Substitutions in a helical minibinder against a CBS domain-containing protein

The starting design is a 75-residue minibinder that lays two helices across a CBS domain-containing protein from Cystobacterineae. All structures here are computer models, and every effect on binding is predicted from them rather than measured.

Target, possibly one domain of the full protein: MLTVDELMTRELVTLKEDDDIVRGDDLLAEYDIRHLPVVKDGKLVGLVSHRDLIRALARHERSPGSPPLQVRDIMTRAPETLRPRSSVREAIHKLLDRKFGCVPVVEDGDRLVGILTETDLIRLAGRLLDKDERH

Starting design: MSEEEREKKEYYKGKLRKSTRRYIRGNRKAKEELEYLMSYVKENRPEKYEMLKDEFEYLLKKFEEELEETIKRKS

Computed backbone of the complex, before any changes:
């Protein structure tokens, strides 16, 4: 039985609450990703999508004299999460039910330890075939 | 509008345009990867495909709707 910790992305790109939307967009572009977890002292506090950043950039473009919005102003608070031992079936359902193409993975105390993405699902398909389950 | 405000507005307008193009491209790529995955699983593991068929189709529809909304707003 496959669990989330066997599939998840462990090298994390994250935001802080007081980062601004320009920093967020730059990170999405630099790493070619679509979502960023927001952390404080290693704990997950939010999630920001590329769509959220586009909307925030559009708002700021209309009023550029003010300071840029901060991540805390646009992030989804209390995002749904998985645990490392969660089943892959549960993970697939959460990915399919969300506006986000990812679900953060946390341990006790909301400590962020991974993220499960669409690319991880492609790896899952390859692993299912490699296990030679031909029945 | 001051020169400084004009420069900031142009900067954010450019950033918004580039970010939106990247979002559309990324969403198309994700849709294409999902379609490939769906076909691959259907062909090679039909029992697994039948278990996930409704989920695959739902996600594909969501990507299509997101693309349509984003392209419509851009125009």
């Amino acid at each position: 039985m496959l669990t989330v910790d066997e599939l998840m992305t462990r090298e994390l790109v994250t935001l802080k609450e007081d980062d601004d939307i320009v920093r967020g967009d730059d990170l999405l572009a630099e790493y070619d990703i679509r979502h960023l977890p927001v952390v404080k002292d290693g704990k997950l506090v939010g999630l920001v999508s590329h769509r959220d950043l586009i909307r925030a950039l559009a708002r700021h473009e209309r009023s550029p004299g003010s300071p840029p919005l901060q991540v805390r102003d646009i992030m989804t608070r209390a995002p749904e999460t998985l645990r490392p031992r969660s089943s892959v079936r549960e993970a697939i359902h959460k990915l399919l039910d969300r506006k986000f193409g990812c679900v953060p993975v946390v341990e006790d105390g909301d400590r962020l330890v991974g993220i499960l993405t669409e690319t991880d699902l492609i790896r899952l398909a390859g692993r299912l075939l490699d296990k030679d389950e031909r029945h | 509008m001051s020169e400084e405000e004009r420069e900031k507005k142009e900067y954010y307008k450019g950033k918004l345009r580039k970010s939106t193009r990247r979002y559309i491209r990324g969403n198309r790529k994700a849709k294409e990867e999902l379609e490939y995955l769906m076909s691959y699983v259907k062909e090679n593991r039909p029992e697994k495909y039948e278990m996930l068929k409704d989920e695959f189709e739902y996600l594909l529809k969501k990507f299509e709707e997101e693309l349509e909304e984003t392209i419509k707003r851009k125009s």

On the binder's first helix, K9 pairs with target E61, L16 rests on target I54 and A58, and K15, S19 and R22 gather around target D25. Further along, binder L37 and Y40 meet target A125 and L129. The second helix covers target L96 and reaches target E118 and R51. Each mutant is made from, and compared with, the template, meaning the best design so far.

The binder with Y12->I + S19->Y + E69->K is a far weaker predicted hit than the template. It has no reliable pose, so only the old contacts offer clues. Tyrosine may be too large where S19 hydrogen-bonds to target D25 and H50, and lysine reverses the charge that paired with target R51.

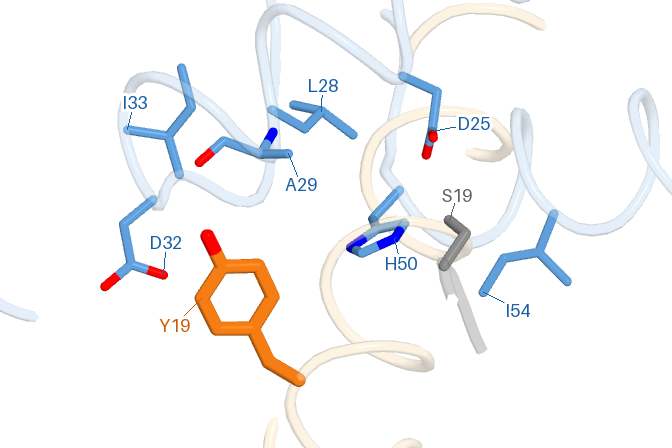
S19->Y laid onto the template's pose near target D25 and H50, with the old side chain gray, the new one orange and target residues blue. Throughout, dashed lines are the polar contacts of just the one model drawn; a bond that most other predictions lack is treated as absent in the text.

With S19->H + R25->K + Y40->I, modelled association seems to deteriorate sharply. The binder again cannot be placed with confidence. Binder R25 had no stable partner, so likelier causes are a ring crowding the serine's site or a disturbed contact between binder position 40 and target L129.

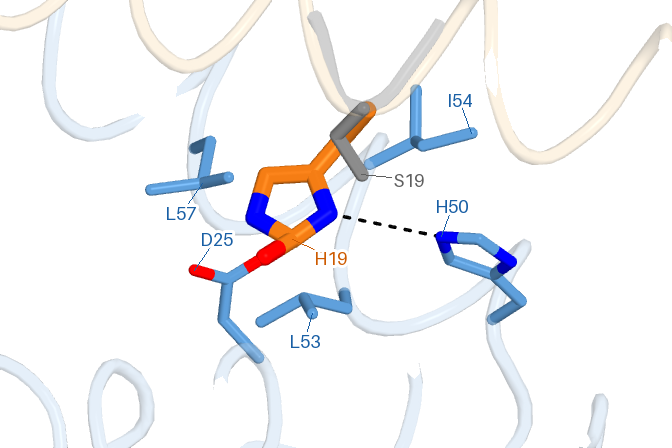
S19->H beside target D25, H50 and I54.

For the L52->Y + F63->L mutant, predicted affinity stays about level. The tyrosine reaches target L128, but the leucine only grazes target E118, where phenylalanine packed, and binder E69 loses its salt bridge to target R51. Gain and loss may cancel.

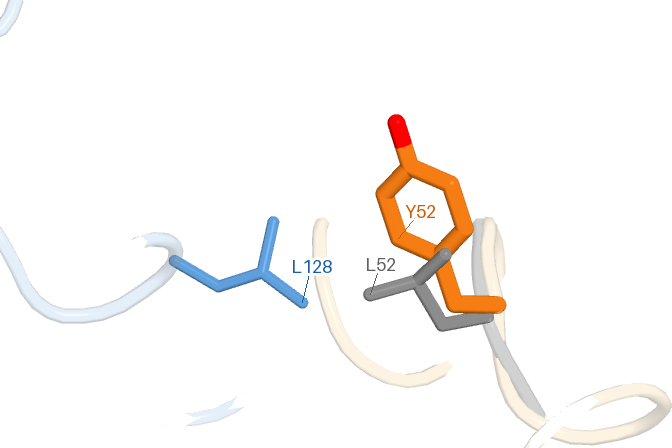
L52->Y near target L128, with the old binder laid onto the new pose.

The computed effect of K9->T + R22->Y is unfavorable for binding. Threonine gives up the salt bridge and backbone hydrogen bond to target E61, while tyrosine keeps contact with target A29 but loses the bridge to target D25. A new pair between binder K29 and target D32 apparently does not compensate.

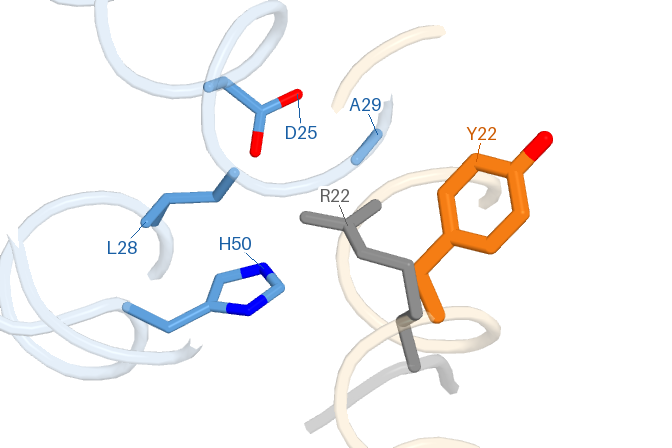
R22->Y among target D25, A29 and H50.

The binder with E55->R is predicted to be a hit comparable to the template. Glutamate lay against target L96, whereas arginine sits near the like charge of target R89. These contacts do not explain why the change is tolerated.

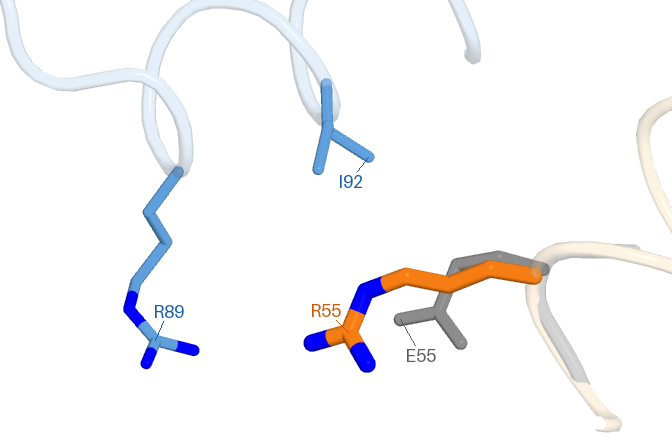
E55->R near target R89 and I92, with the old binder laid onto the new pose.

With K9->Y + Y12->H + K15->L, association seems to deteriorate in the model. Histidine hydrogen-bonds to target H60, but removing the lysines ends their salt bridges to target E61, D25 and D26. Binder K8 and K13 also slip off target P64 and E61. The cost may be cumulative, and no substitution can be singled out.

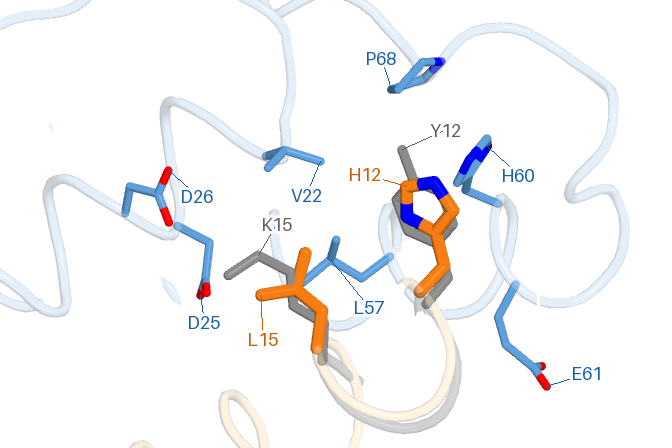
Y12->H + K15->L near target V22, D25, D26 and H60.

For the R22->D + F63->V mutant, expected affinity falls. No dependable pose emerges. Aspartate would put a negative charge beside target D25, the arginine's former partner, and valine may be too short to reach target E118.

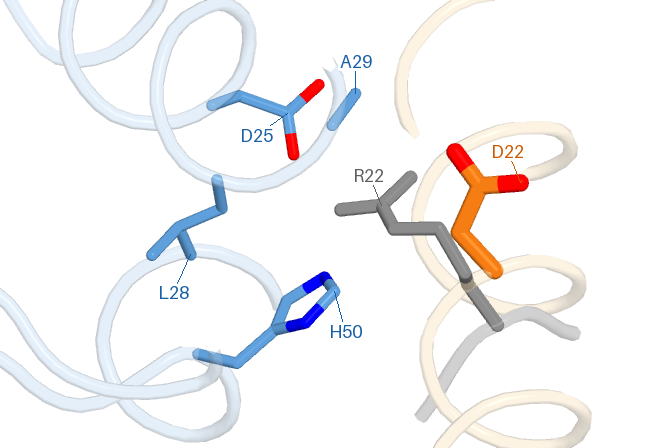
R22->D beside target D25, A29 and H50.

The predicted effect of Y12->L + K15->L + E55->K is roughly neutral for binding. The pose shifts, with binder L12 against target H60 and E61 and binder L15 against target V22. Position 15 loses its salt bridges, perhaps offset by a bridge from binder K55 to target D97 and a hydrogen bond from binder K8 to target H60.

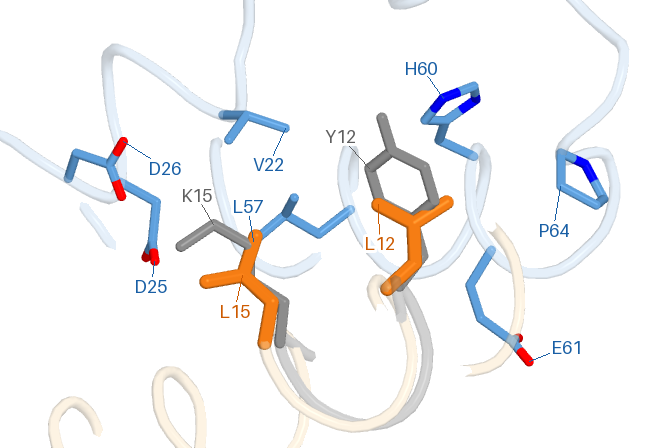
Y12->L + K15->L near target V22, D25, H60 and E61.

The binder with S19->W + R22->Y is computed to be a much weaker hit. Its placement is uncertain, but both original residues bonded to target D25. Every mutant so far with a ring at binder position 19 fares very badly, which suggests little room there, although none changes that position alone.

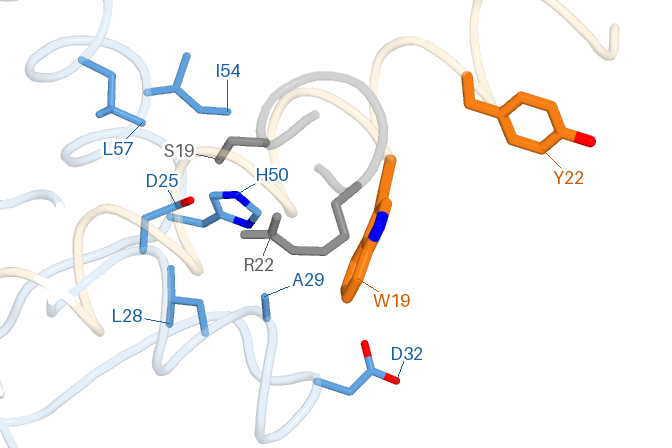
S19->W + R22->Y laid onto the template's pose near target D25, A29 and H50.

With G26->S, predicted association seems to improve. Glycine only brushed target R34, while serine hydrogen-bonds to it. As this is a lone substitution, the new bond is the likely reason, even though binder Y12 and K15 lose their packing against target V22. This mutant replaces the starting design as the template.

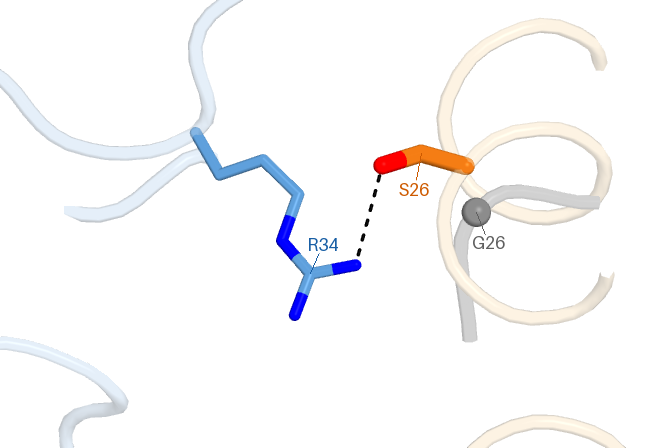
G26->S beside target R34.

For the K15->L + S19->Y mutant, modelled affinity falls steeply. There is no trustworthy pose. Leucine cannot keep the salt bridge to target D26, but K15->L was tolerated in one earlier combination. Suspicion therefore rests mainly on tyrosine disrupting the serine's hydrogen bonds to target D25 and H50.

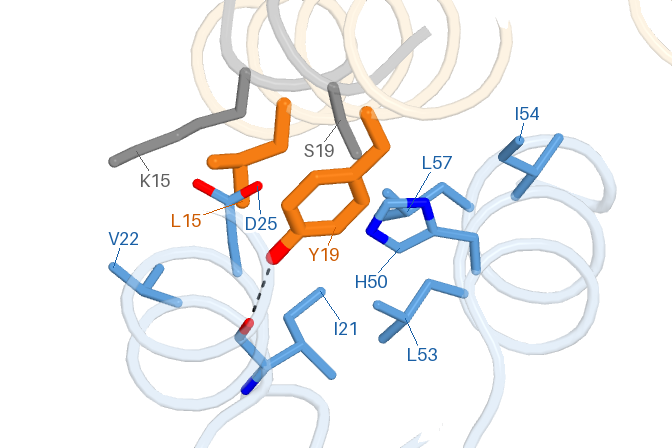
K15->L + S19->Y among target V22, D25, H50 and L57.

The computed effect of A30->S + Y58->K + L67->I is favorable for binding. Serine turns a glancing contact with target R34 into a hydrogen bond, and binder Y23, S26 and N27 close around the same arginine. Lysine trades the tyrosine's packing and backbone hydrogen bond at target L96 for a salt bridge to target D97. Binder position 67 has no lasting contact either way, so the polar changes are the likelier contributors. All three substitutions enter the template.

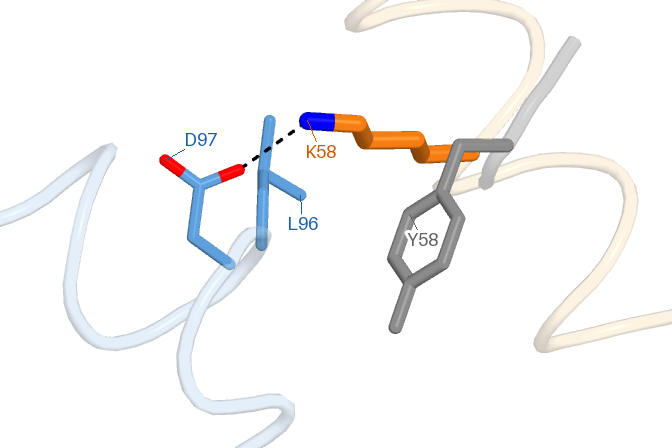
Y58->K beside target L96 and D97.

The binder with K9->Y is a predicted hit comparable to the template. Tyrosine still lies along target E61 and P64, though without the lysine's polar bonds. Binder K15 regains its salt bridge to target D25, which may balance the loss.

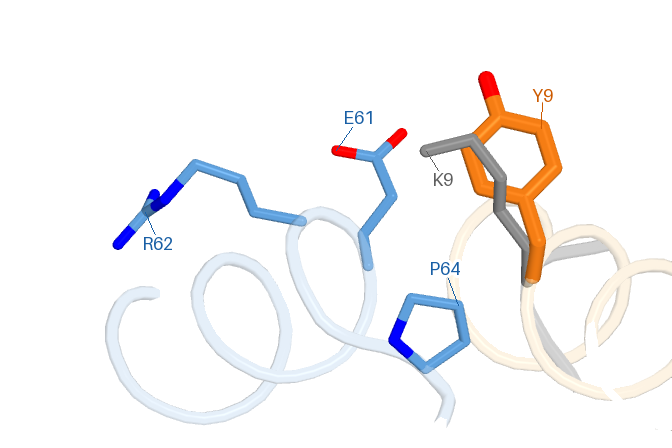
K9->Y near target E61, R62 and P64.

With R45->H, modelled association seems to hold. This binder loop residue swaps a salt bridge to target D132 for contact with target L129. Changes elsewhere are mixed: binder E33 pairs with target R123, for example, while binder F63 leaves target E118.

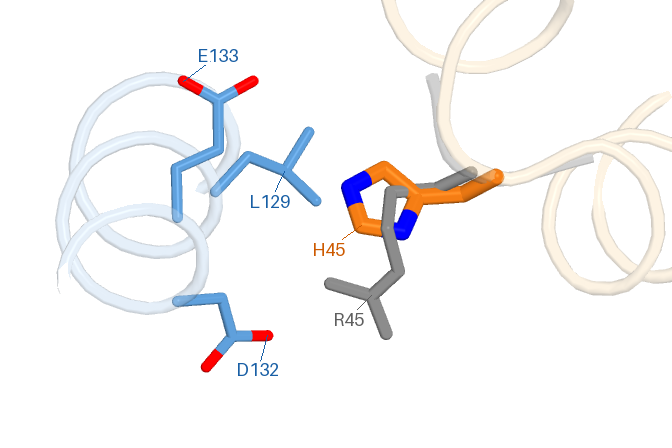
R45->H near target L129, D132 and E133.

For the R45->K mutant, expected affinity stays about level. Lysine rests against target L129 and D132 without forming the arginine's salt bridge. Together with the histidine result, this suggests the bridge is dispensable.

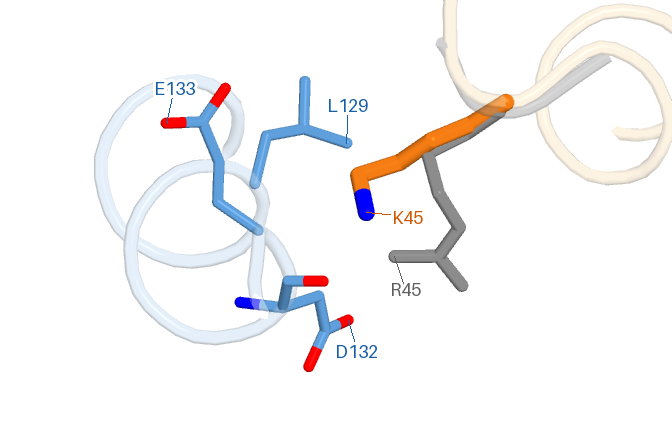
R45->K near target L129, D132 and E133.

The predicted effect of K8->M is essentially neutral for binding. Both side chains lean on target P64, so this contact probably uses the nonpolar stretch they share and has little need of a charge.

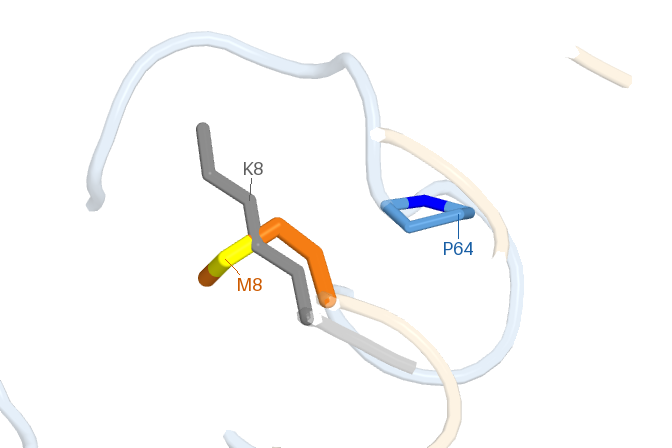
K8->M beside target P64.

The binder with V41->A + E55->I is a stronger predicted hit. Isoleucine covers target I92 as well as L96, a nonpolar patch that should suit it better than glutamate, arginine or lysine. Alanine keeps touching target L129, and its smaller size may be what lets binder L37 and L52 reach that residue too. Binder L59 loses contact with target I122. The two contributions cannot be separated, and both substitutions enter the template.

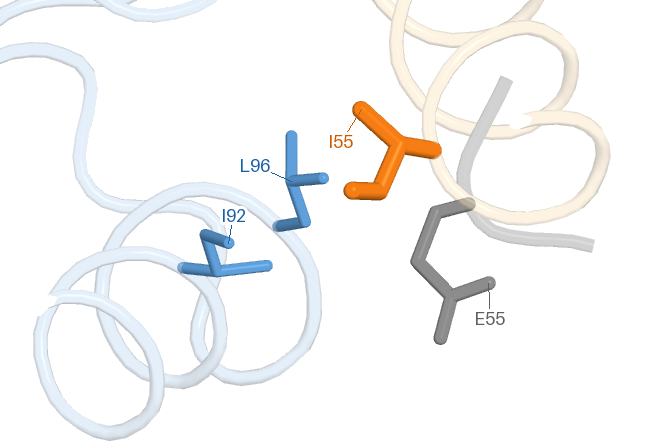
E55->I beside target I92 and L96.

With E5->Y, computed association seems to hold. The contact moves from target G65 to P64. Binder Y12 and K15 return to target V22, but binder R22 loses a hydrogen bond to target H50, so the rearrangement looks like an even exchange. The template keeps E5.

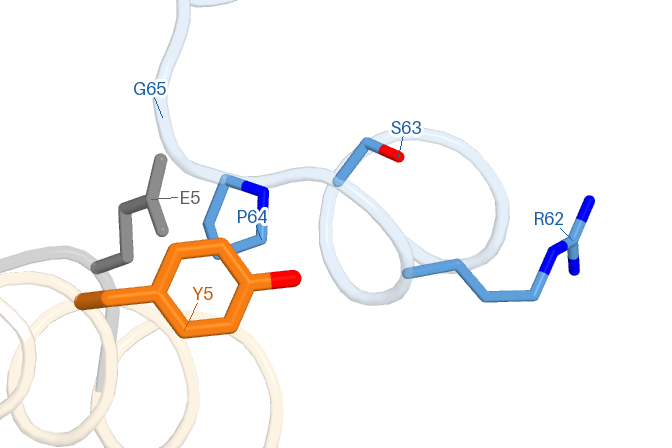
E5->Y near target P64 and G65.

The best design overall carries G26->S + A30->S + V41->A + E55->I + Y58->K + L67->I. It is predicted to bind far better than the start, and its interface is modelled with confidence.

Final design: MSEEEREKKEYYKGKLRKSTRRYIRSNRKSKEELEYLMSYAKENRPEKYEMLKDIFEKLLKKFEEEIEETIKRKS

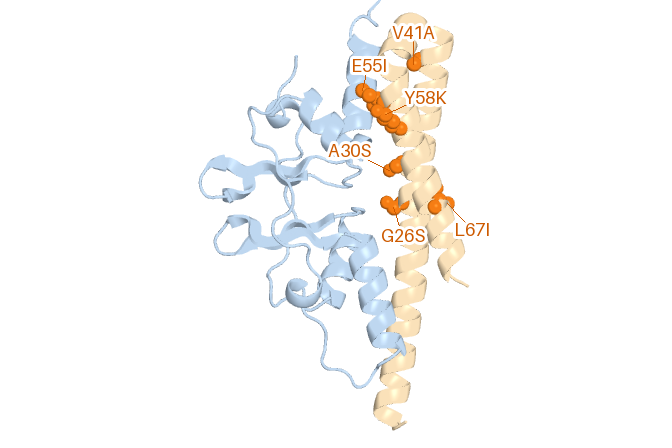
The whole final complex, with the target pale blue, the binder pale orange and side chains that differ from the start as orange spheres.

Against this target, the predictions favor small polar side chains in the middle of the binder's first helix: serine at 19 for target D25 and H50, and serines at 26 and 30 for target R34. They favor positive charges facing the target's acids, with binder R22 at D25, K58 at D97 and, less strictly, K9 at E61. Nonpolar residues suit the nonpolar patches, with binder I55 on target I92 and L96, and binder L37, A41 and L52 around target L129. Among the gains, only S26 is tested alone.

Binder positions 5, 8 and 45 accept the substitutions tried with little predicted change. The main thing to avoid is a bulky ring at binder position 19, followed by an acidic or aromatic residue at 22 and the loss of both K9 and K15, although each of these warnings comes from mutants with several substitutions.